User: The target is a 3-hydroxyacyl-CoA dehydrogenase C-terminal domain-containing protein from Neoptera, possibly just one domain: MFVFFVRELDKYVDSQTILSSSTSTFMPSLFTKDLKHRDQVIVSHPVNPPYYVPLVEIVPAPWTRPEIAQKTRSLMEEIGQKPVSLSREIEGFVLNRIQYAILNEVWRLVADGILNVRDIDSVMSDGLGMRYAFLGPLETAHLNAEGMVSYCDRYSKTMYAVSQTMGPTPKMEGPQVAEVARQLEEMCPLDKLPERRAWSRFLMKIN

The starting design is a 79-residue minibinder: MIILEIRKLKSKSGKKSYHVLVANIEGEIFELIKPGKPTKEQLKKMVKIVENIKDVFDDLEVRYRDDSDKKPEFLGVKE

The predicted pose of the binder on its target:
């Protein structure tokens, strides 16, 4: 349905129209290849709820005209969003790829019994996440030494060696799911999730 | 079900306005965005697009929404 409907819309647009999708499901090339106005198509991928996180990923197809991406970015800024521009499409875009990298290691540490769910989440909420609210990971590294070249001189061998000990990508299935779920349900029973979501959205509003 | 909505939005500064045609296609959001100042002619063109689409799709709901006095947000991703 989606592709057929978009193809029908495409018949009626002019050369000045931006064709924007907010999908996280499709890289733009996957649904635009045969469109008449395919060079006017862009993905503008917002962060899912809570709605008060302003990041929007601007993702071009290989055939998207550069001025379409530039106009889309300017529009996002004008309506108060924080756009980031990808030079080309990639599976999962950027935010989800980073989130998956974090979640994969978090999962491995809990599943291997290194620490429990409450404490691993505290490593983020009371640790890395506090600084990342103000500084991105690359600037943080830059400041943690005498600049990025210094950071790499000091830490690159250790970072590589530690990373080589990280296990395969977890499938997040079977008894490990049950144990992680059990610990999370102790923290917030399933019937309280709506209340907890409302609290989470409130915290995003005051940031 | 397919929902088509013509929205009027304001920039965060309040100095610019936009017309956007938002399509919700069984949960997937797609937008037609005209950059620049909204005019009666731009709105008429968007209405014409909606009329053409209604001739093709039976299960289609059409809405108009003026969000000029609301907090700006990216297009049809609210809720």
């Amino acid at each position: 349905m989606f592709v057929f409907f978009v193809r029908e819309l495409d018949k009626y647009v002019d050369s000045q129209t931006i064709l924007s999708s907010s999908t996280s499901t499709f890289m733009p090339s996957l649904f635009t290849k045969d469109l008449k106005h395919r060079d006017q198509v862009i993905v503008s991928h917002p962060v899912n709820p809570p709605y008060y996180v302003p990041l929007v990923e601007i993702v071009p197809a290989p055939w998207t005209r550069p001025e379409i991406a530039q106009k889309t970015r300017s529009l996002m800024e004008e309506i108060g969003q924080k756009p980031v521009s990808l030079s080309r499409e990639i599976e999962g875009f950027v935010l989800n790829r980073i989130q998956y990298a974090i979640l994969n290691e978090v999962w491995r540490l809990v599943a291997d019994g290194i620490l429990n769910v409450r404490d691993i989440d505290s490593v983020m909420s009371d640790g890395l996440g506090m600084r990342y609210a103000f500084l991105g990971p690359l600037e943080t590294a830059h400041l943690n030494a005498e600049g990025m070249v210094s950071y790499c001189d000091r830490y690159s061998k250790t970072m590589y060696a530690v990373s080589q000990t990280m296990g395969p990508t977890p499938k997040m299935e079977g008894p490990q799911v049950a144990e992680v779920a059990r610990q999370l349900e102790e923290m917030c029973p399933l019937d309280k999730l709506p209340e907890r979501r409302a609290w989470s959205r409130f915290l995003m509003k005051i940031n | 079900m397919i929902i088509l909505e013509i929205r009027k939005l304001k920039s965060k500064s309040g100095k610019k306005s936009y017309h956007v045609l938002v399509a919700n296609i069984e949960g997937e959001i797609f937008e037609l965005i005209k950059p620049g100042k909204p005019t009666k002619e731009q709105l008429k063109k968007m209405v014409k697009i909606v009329e053409n689409i209604k001739d093709v799709f039976d299960d289609l709901e059409v809405r108009y929404r003026d969000d000029s006095d609301k907090k700006p947000e990216f297009l049809g991703v609210k809720e």

Where do they meet?

Expert: The binder's third strand pairs with the target backbone at Ile18, Ser20 and Ser22. On one side, the binder's sheet and helix cover the target helix bearing Phe2, Phe5, Leu9 and Tyr12. On the other, its loops reach target Met76, Glu78 and Ile79. All structures and binding effects here are computed, and would need experiments to confirm them.

User: Does the binder's Leu32→Ala variant weaken or strengthen the association?

Expert: Leu32, in the third strand, rests against target Leu9, Val13, Thr17 and Leu19. The substitution is predicted to strengthen the association, so this variant becomes the reference, the best design so far and the basis for further changes. Alanine only grazes target Leu9, Thr17, Ile18 and Leu19. Leucine may crowd this spot, though the contacts alone don't explain the gain.

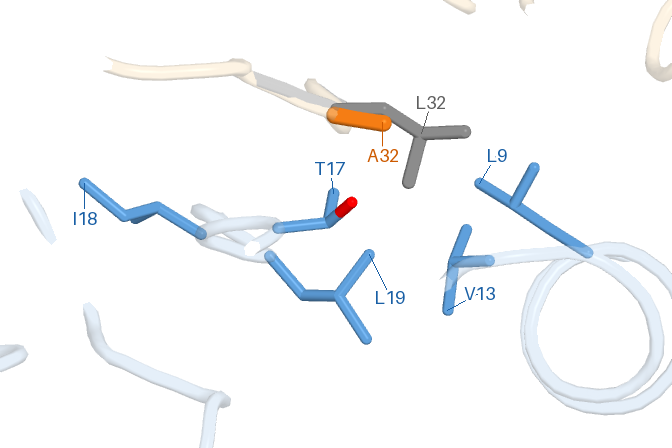
Leu32→Ala near target Leu9, Val13 and Leu19, with the old side chain gray, the new one orange and target residues blue. Here and below, any dashes link polar atoms that lie close in one sampled model; the text goes by what most predictions agree on, which may be fewer bonds.

User: How would Ile33→Leu change the interaction?

Expert: Ile33, next along the strand, forms a backbone hydrogen bond with target Ile18 and touches target Leu75. The swap likely wouldn't change predicted binding, and the reference stays. Leucine keeps both contacts, so either hydrophobic shape seems to fit.

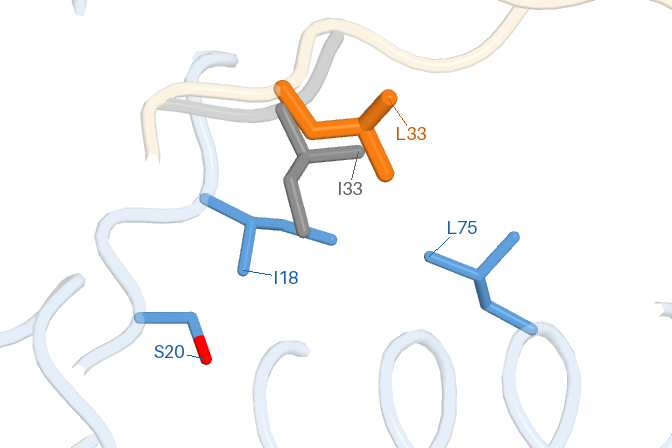
Ile33→Leu beside target Ile18, Ser20 and Leu75.

User: Say what Phe30→Ala does to the interaction.

Expert: Phe30 extends from the third strand to target Phe2, Val6, Leu9, Leu19, Ser20 and Ser21. The substitution greatly loosens the modelled interaction and is dropped. Alanine loses both target leucines and only brushes the rest, probably leaving a hydrophobic hollow unfilled.

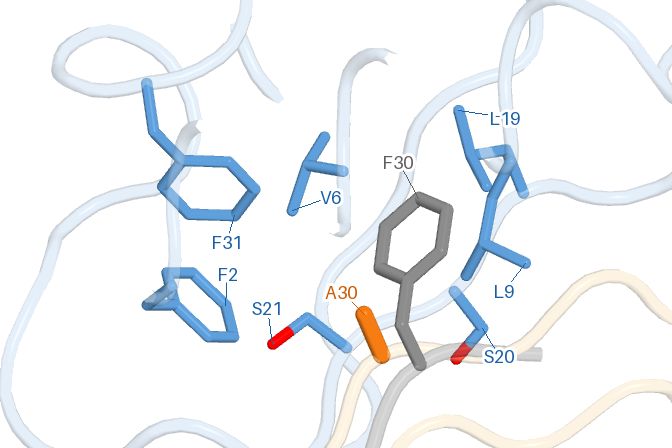
Phe30→Ala among target Phe2, Val6, Leu9 and Leu19.

User: Does Phe57→Leu weaken or strengthen the association?

Expert: Phe57, in the loop after the binder's helix, lies against target Met1, Phe4, Phe5 and Glu8. Leucine is predicted to weaken the association sharply, so phenylalanine stays. Of those partners only Phe4 remains, suggesting that it takes a broad ring to span this face of the target helix.

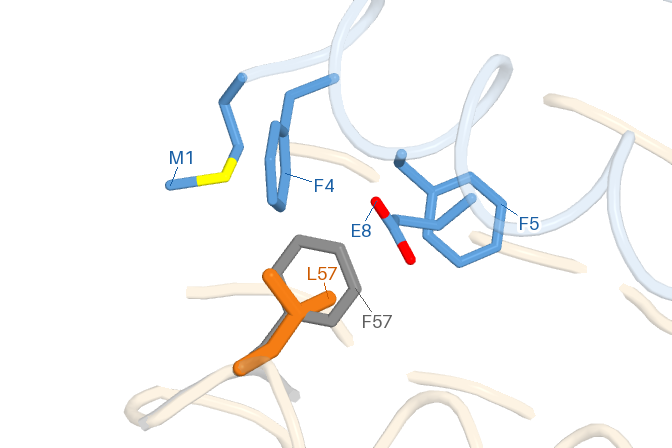
Phe57→Leu beside target Met1, Phe4, Phe5 and Glu8.

User: How would Glu31→Gln change the interaction?

Expert: Glu31, in the third strand, pairs backbone to backbone with target Ser20. Glutamine would be expected to strengthen the interaction, and this variant becomes the reference. The backbone bond persists, and binder Leu75 now touches target Met76. A neutral amide may be easier to bury than a charge, but the local contacts show no clear cause.

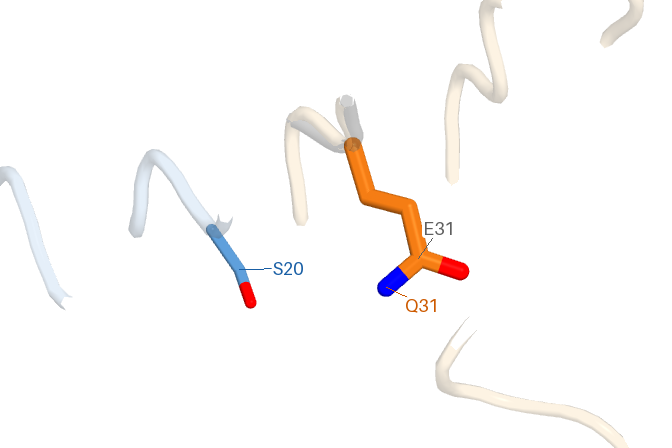
Glu31→Gln beside target Ser20.

User: What does Val56→Lys do?

Expert: Val56, on the binder's helix, touches target Glu8. Nothing notable is predicted; the interaction holds and the reference stays. Lysine keeps that contact, adding a salt bridge to Glu8 and a hydrogen bond to target Tyr12. It also approaches target Lys11, whose like charge may offset those gains.

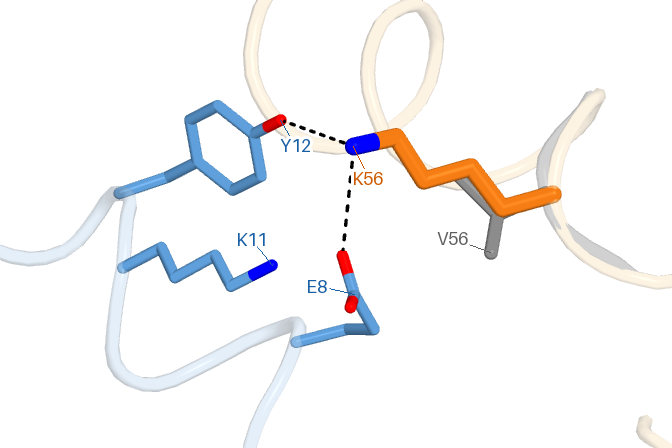
Val56→Lys near target Glu8, Lys11 and Tyr12.

User: Do Pro35→Glu and Pro72→Asp together weaken or strengthen the association?

Expert: Both sit in loops, where Pro35 grazes target Gln16 and Pro72 leans on target Ile79. The pair is predicted to do neither and is not kept. Neither acidic residue holds a steady target contact. Binder Lys34 gains target Thr17, while binder Leu75 loses target Met76. The proline contacts look dispensable, although opposing effects could cancel.

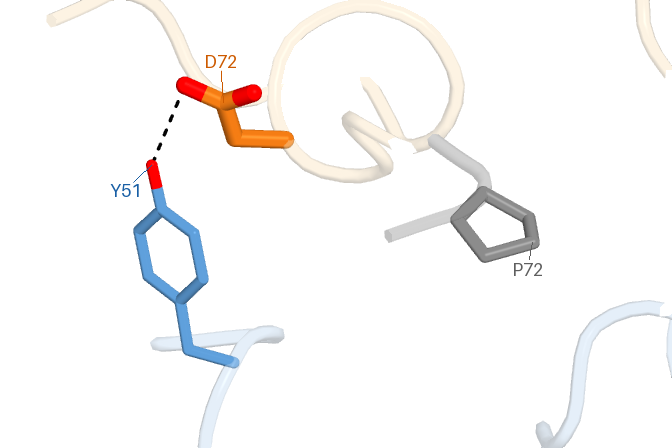
Pro72→Asp near target Tyr51, with the old binder laid onto the new pose.

User: How would Asn52→Lys change the interaction?

Expert: Asn52, on the binder's helix, rests against target Tyr12. Computed binding would stay about the same, so asparagine remains. Lysine touches the same ring, which suggests this contact doesn't depend on the amide.

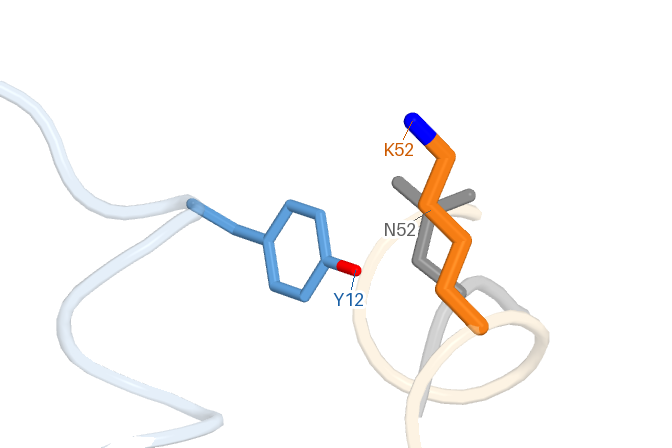
Asn52→Lys beside target Tyr12.

User: Say what Ile25→Leu does to the interaction.

Expert: Ile25, in the second strand, nestles against target Met1, Phe2 and Phe5. Leucine loosens the predicted interaction severely and is discarded. It keeps both phenylalanines but loses Met1, and contacts elsewhere lapse, including binder Glu28 with target Phe2 and binder Ile53 with target Tyr12. Since the side chains are equal in size, isoleucine's branching near the backbone probably fits better.

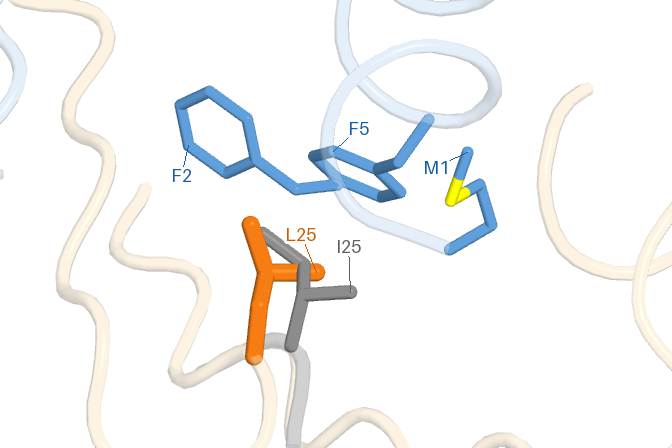
Ile25→Leu beside target Met1, Phe2 and Phe5.

User: Does the variant with binder Lys12→Val and Leu75→Phe weaken or strengthen the association?

Expert: Both are loop positions. Lys12 has a backbone hydrogen bond with target Glu78 and touches target Gly80, while binder Leu75 touches target Met76. The pair strengthens the modelled association and enters the reference. Valine keeps the backbone bond and meets target Ile79. Phenylalanine spreads across target Pro46, Val56, Met76 and Gln81, and binder Gln31 gains a hydrogen bond to target Ser20. Better hydrophobic coverage is a plausible cause, but neither substitution can be credited alone.

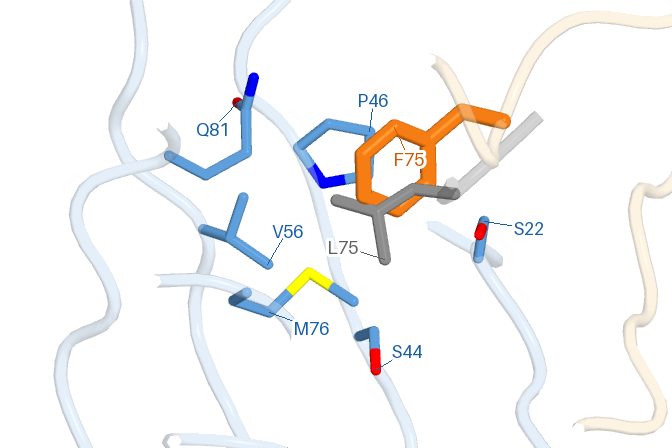
Leu75→Phe among target Pro46, Val56, Met76 and Gln81.

User: How would Ile29→Val change the interaction?

Expert: Ile29, in the third strand, touches target Ser22 and hydrogen-bonds to its backbone. No real change is predicted, and the reference stands. Valine preserves both contacts, so isoleucine's extra carbon appears to add little.

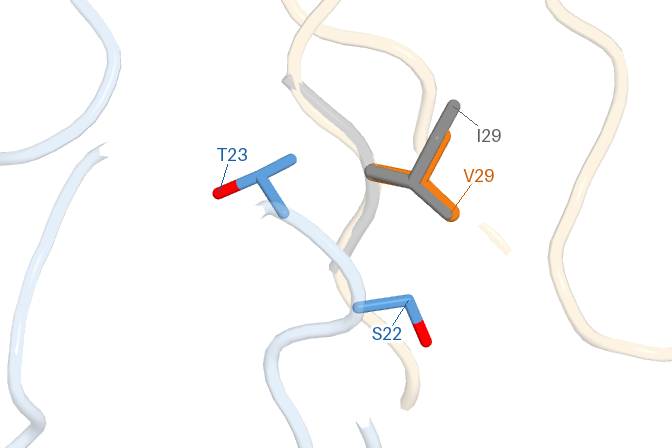
Ile29→Val beside target Ser22 and Thr23.

User: Say what Phe30→Met does.

Expert: Phe30 still sits among target Phe2, Val6, Leu9, Leu19, Ser20 and Ser21. The predicted interaction holds without improving, so phenylalanine stays. Methionine reaches all of these except Leu9. Given the alanine result, this pocket seems to need hydrophobic bulk, though not necessarily a ring.

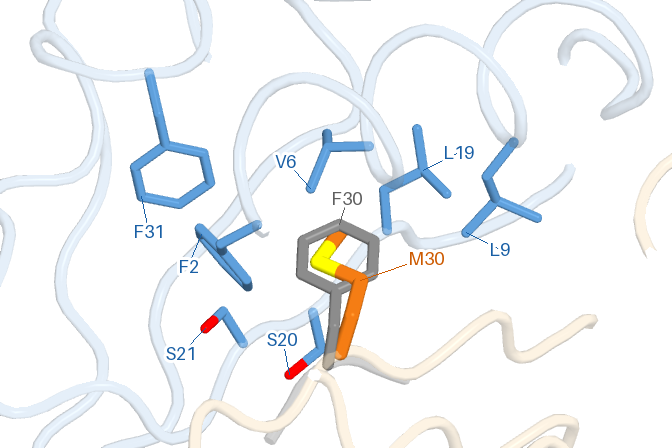
Phe30→Met among target Phe2, Val6, Leu9 and Leu19.

User: Do Pro72→Val and Phe75→Trp together weaken or strengthen the association?

Expert: In their shared loop, Pro72 touches target Ile79, and Phe75 covers target Pro46, Val56, Met76 and Gln81. The pair is predicted to weaken the association and is dropped. Valine makes no lasting target contact. Tryptophan keeps phenylalanine's partners and adds target Ser22, Ser44 and Pro50, but binder Glu28 loses its hydrogen bond to target Thr23. The bigger ring may disturb the surrounding fit, though valine could also be responsible.

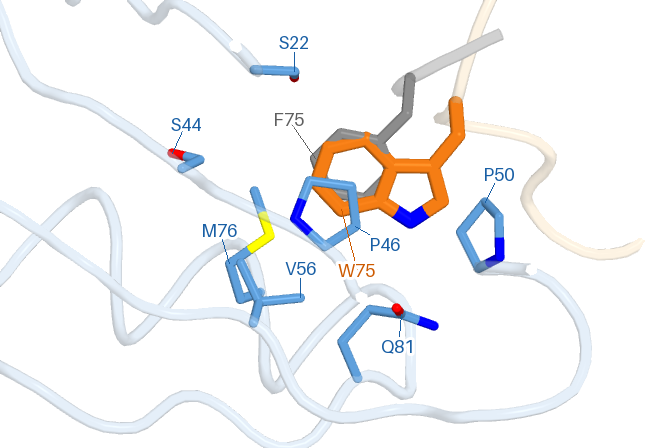
Phe75→Trp among target Ser22, Ser44, Pro46, Pro50 and Met76.

User: How would Ile29→Asn change the interaction?

Expert: Ile29 has both its backbone bond and its packing with target Ser22. Asparagine likely wouldn't alter computed binding, and is not adopted. The packing goes but the bond survives. As with valine, backbone pairing appears to be what counts here.

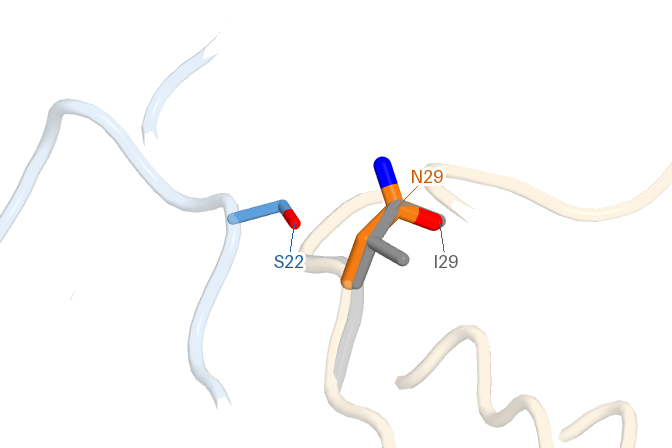
Ile29→Asn beside target Ser22.

User: What does Ile49→Gly do to the interaction?

Expert: Ile49, on the binder's helix, leans on target Tyr12. Glycine greatly loosens the predicted interaction, so isoleucine stays. The position loses steady contact with the target and the binder shifts its pose. Binder Leu4 leaves target Phe5, and binder Gln31 loses a hydrogen bond to target Ser20. Glycine probably both removes hydrophobic support and destabilizes the helix.

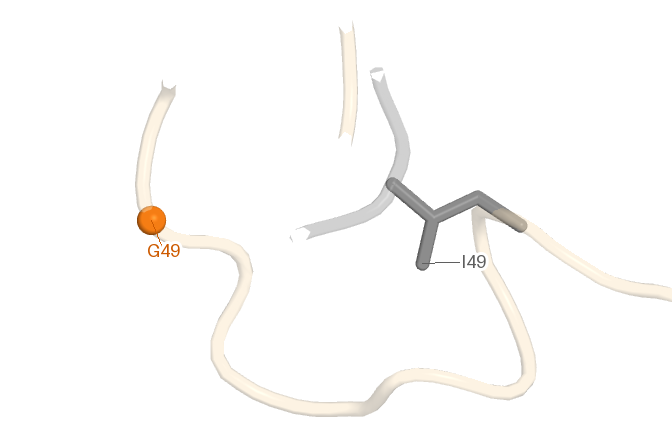
Ile49→Gly, with the old binder laid onto the new pose and no target residue close enough to be drawn.

User: Does Phe75→Tyr weaken or strengthen the association?

Expert: Phe75 reaches from its loop to target Pro46, Val56, Met76 and Gln81. Tyrosine is predicted to do neither, leaving the reference unchanged. It touches only target Ser22 and Pro46, perhaps because its hydroxyl prefers more polar surroundings. Phenylalanine's exact contacts therefore seem not to be essential.

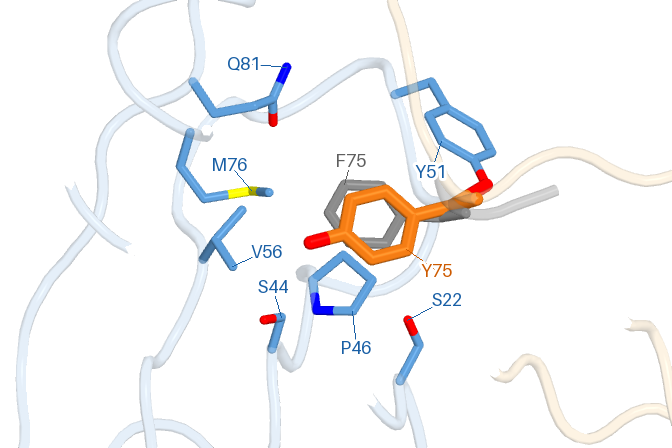
Phe75→Tyr near target Ser22, Pro46, Val56 and Met76.

User: Which design is best overall?

Expert: The one carrying Lys12→Val, Glu31→Gln, Leu32→Ala and Leu75→Phe. It is predicted to bind far better than the starting design, and its interface is modelled with confidence.

Its sequence is: MIILEIRKLKSVSGKKSYHVLVANIEGEIFQAIKPGKPTKEQLKKMVKIVENIKDVFDDLEVRYRDDSDKKPEFFGVKE

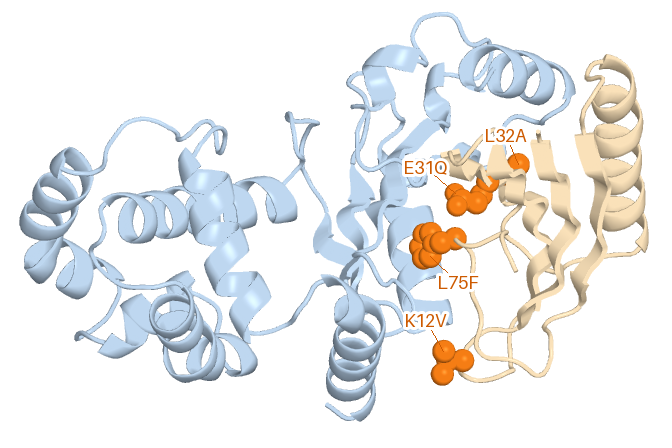
The final complex, with the target pale blue, the binder pale orange and the side chains that differ from the start as orange spheres.

User: What does this target want from a binder?

Expert: The predictions favor a strand paired with target Ile18, Ser20 and Ser22, alongside well-fitted hydrophobic side chains covering the target's first helix. On the binder, that means phenylalanine or methionine at 30, isoleucine at 25 and 49, and phenylalanine at 57. Within the strand, they prefer small alanine to leucine at 32 and neutral glutamine to glutamate at 31. In the loops, they favor Val12 and Phe75 as a pair, with tyrosine tolerated at 75.

Binder positions 29, 33, 52 and 56 accept the substitutions tried without predicted gain, even with an added salt bridge. The predictions argue against alanine at 30, glycine at 49, the seemingly mild change to leucine at 25 or 57, and Trp75 combined with Val72. Fit appears to matter more than simply touching more of the target.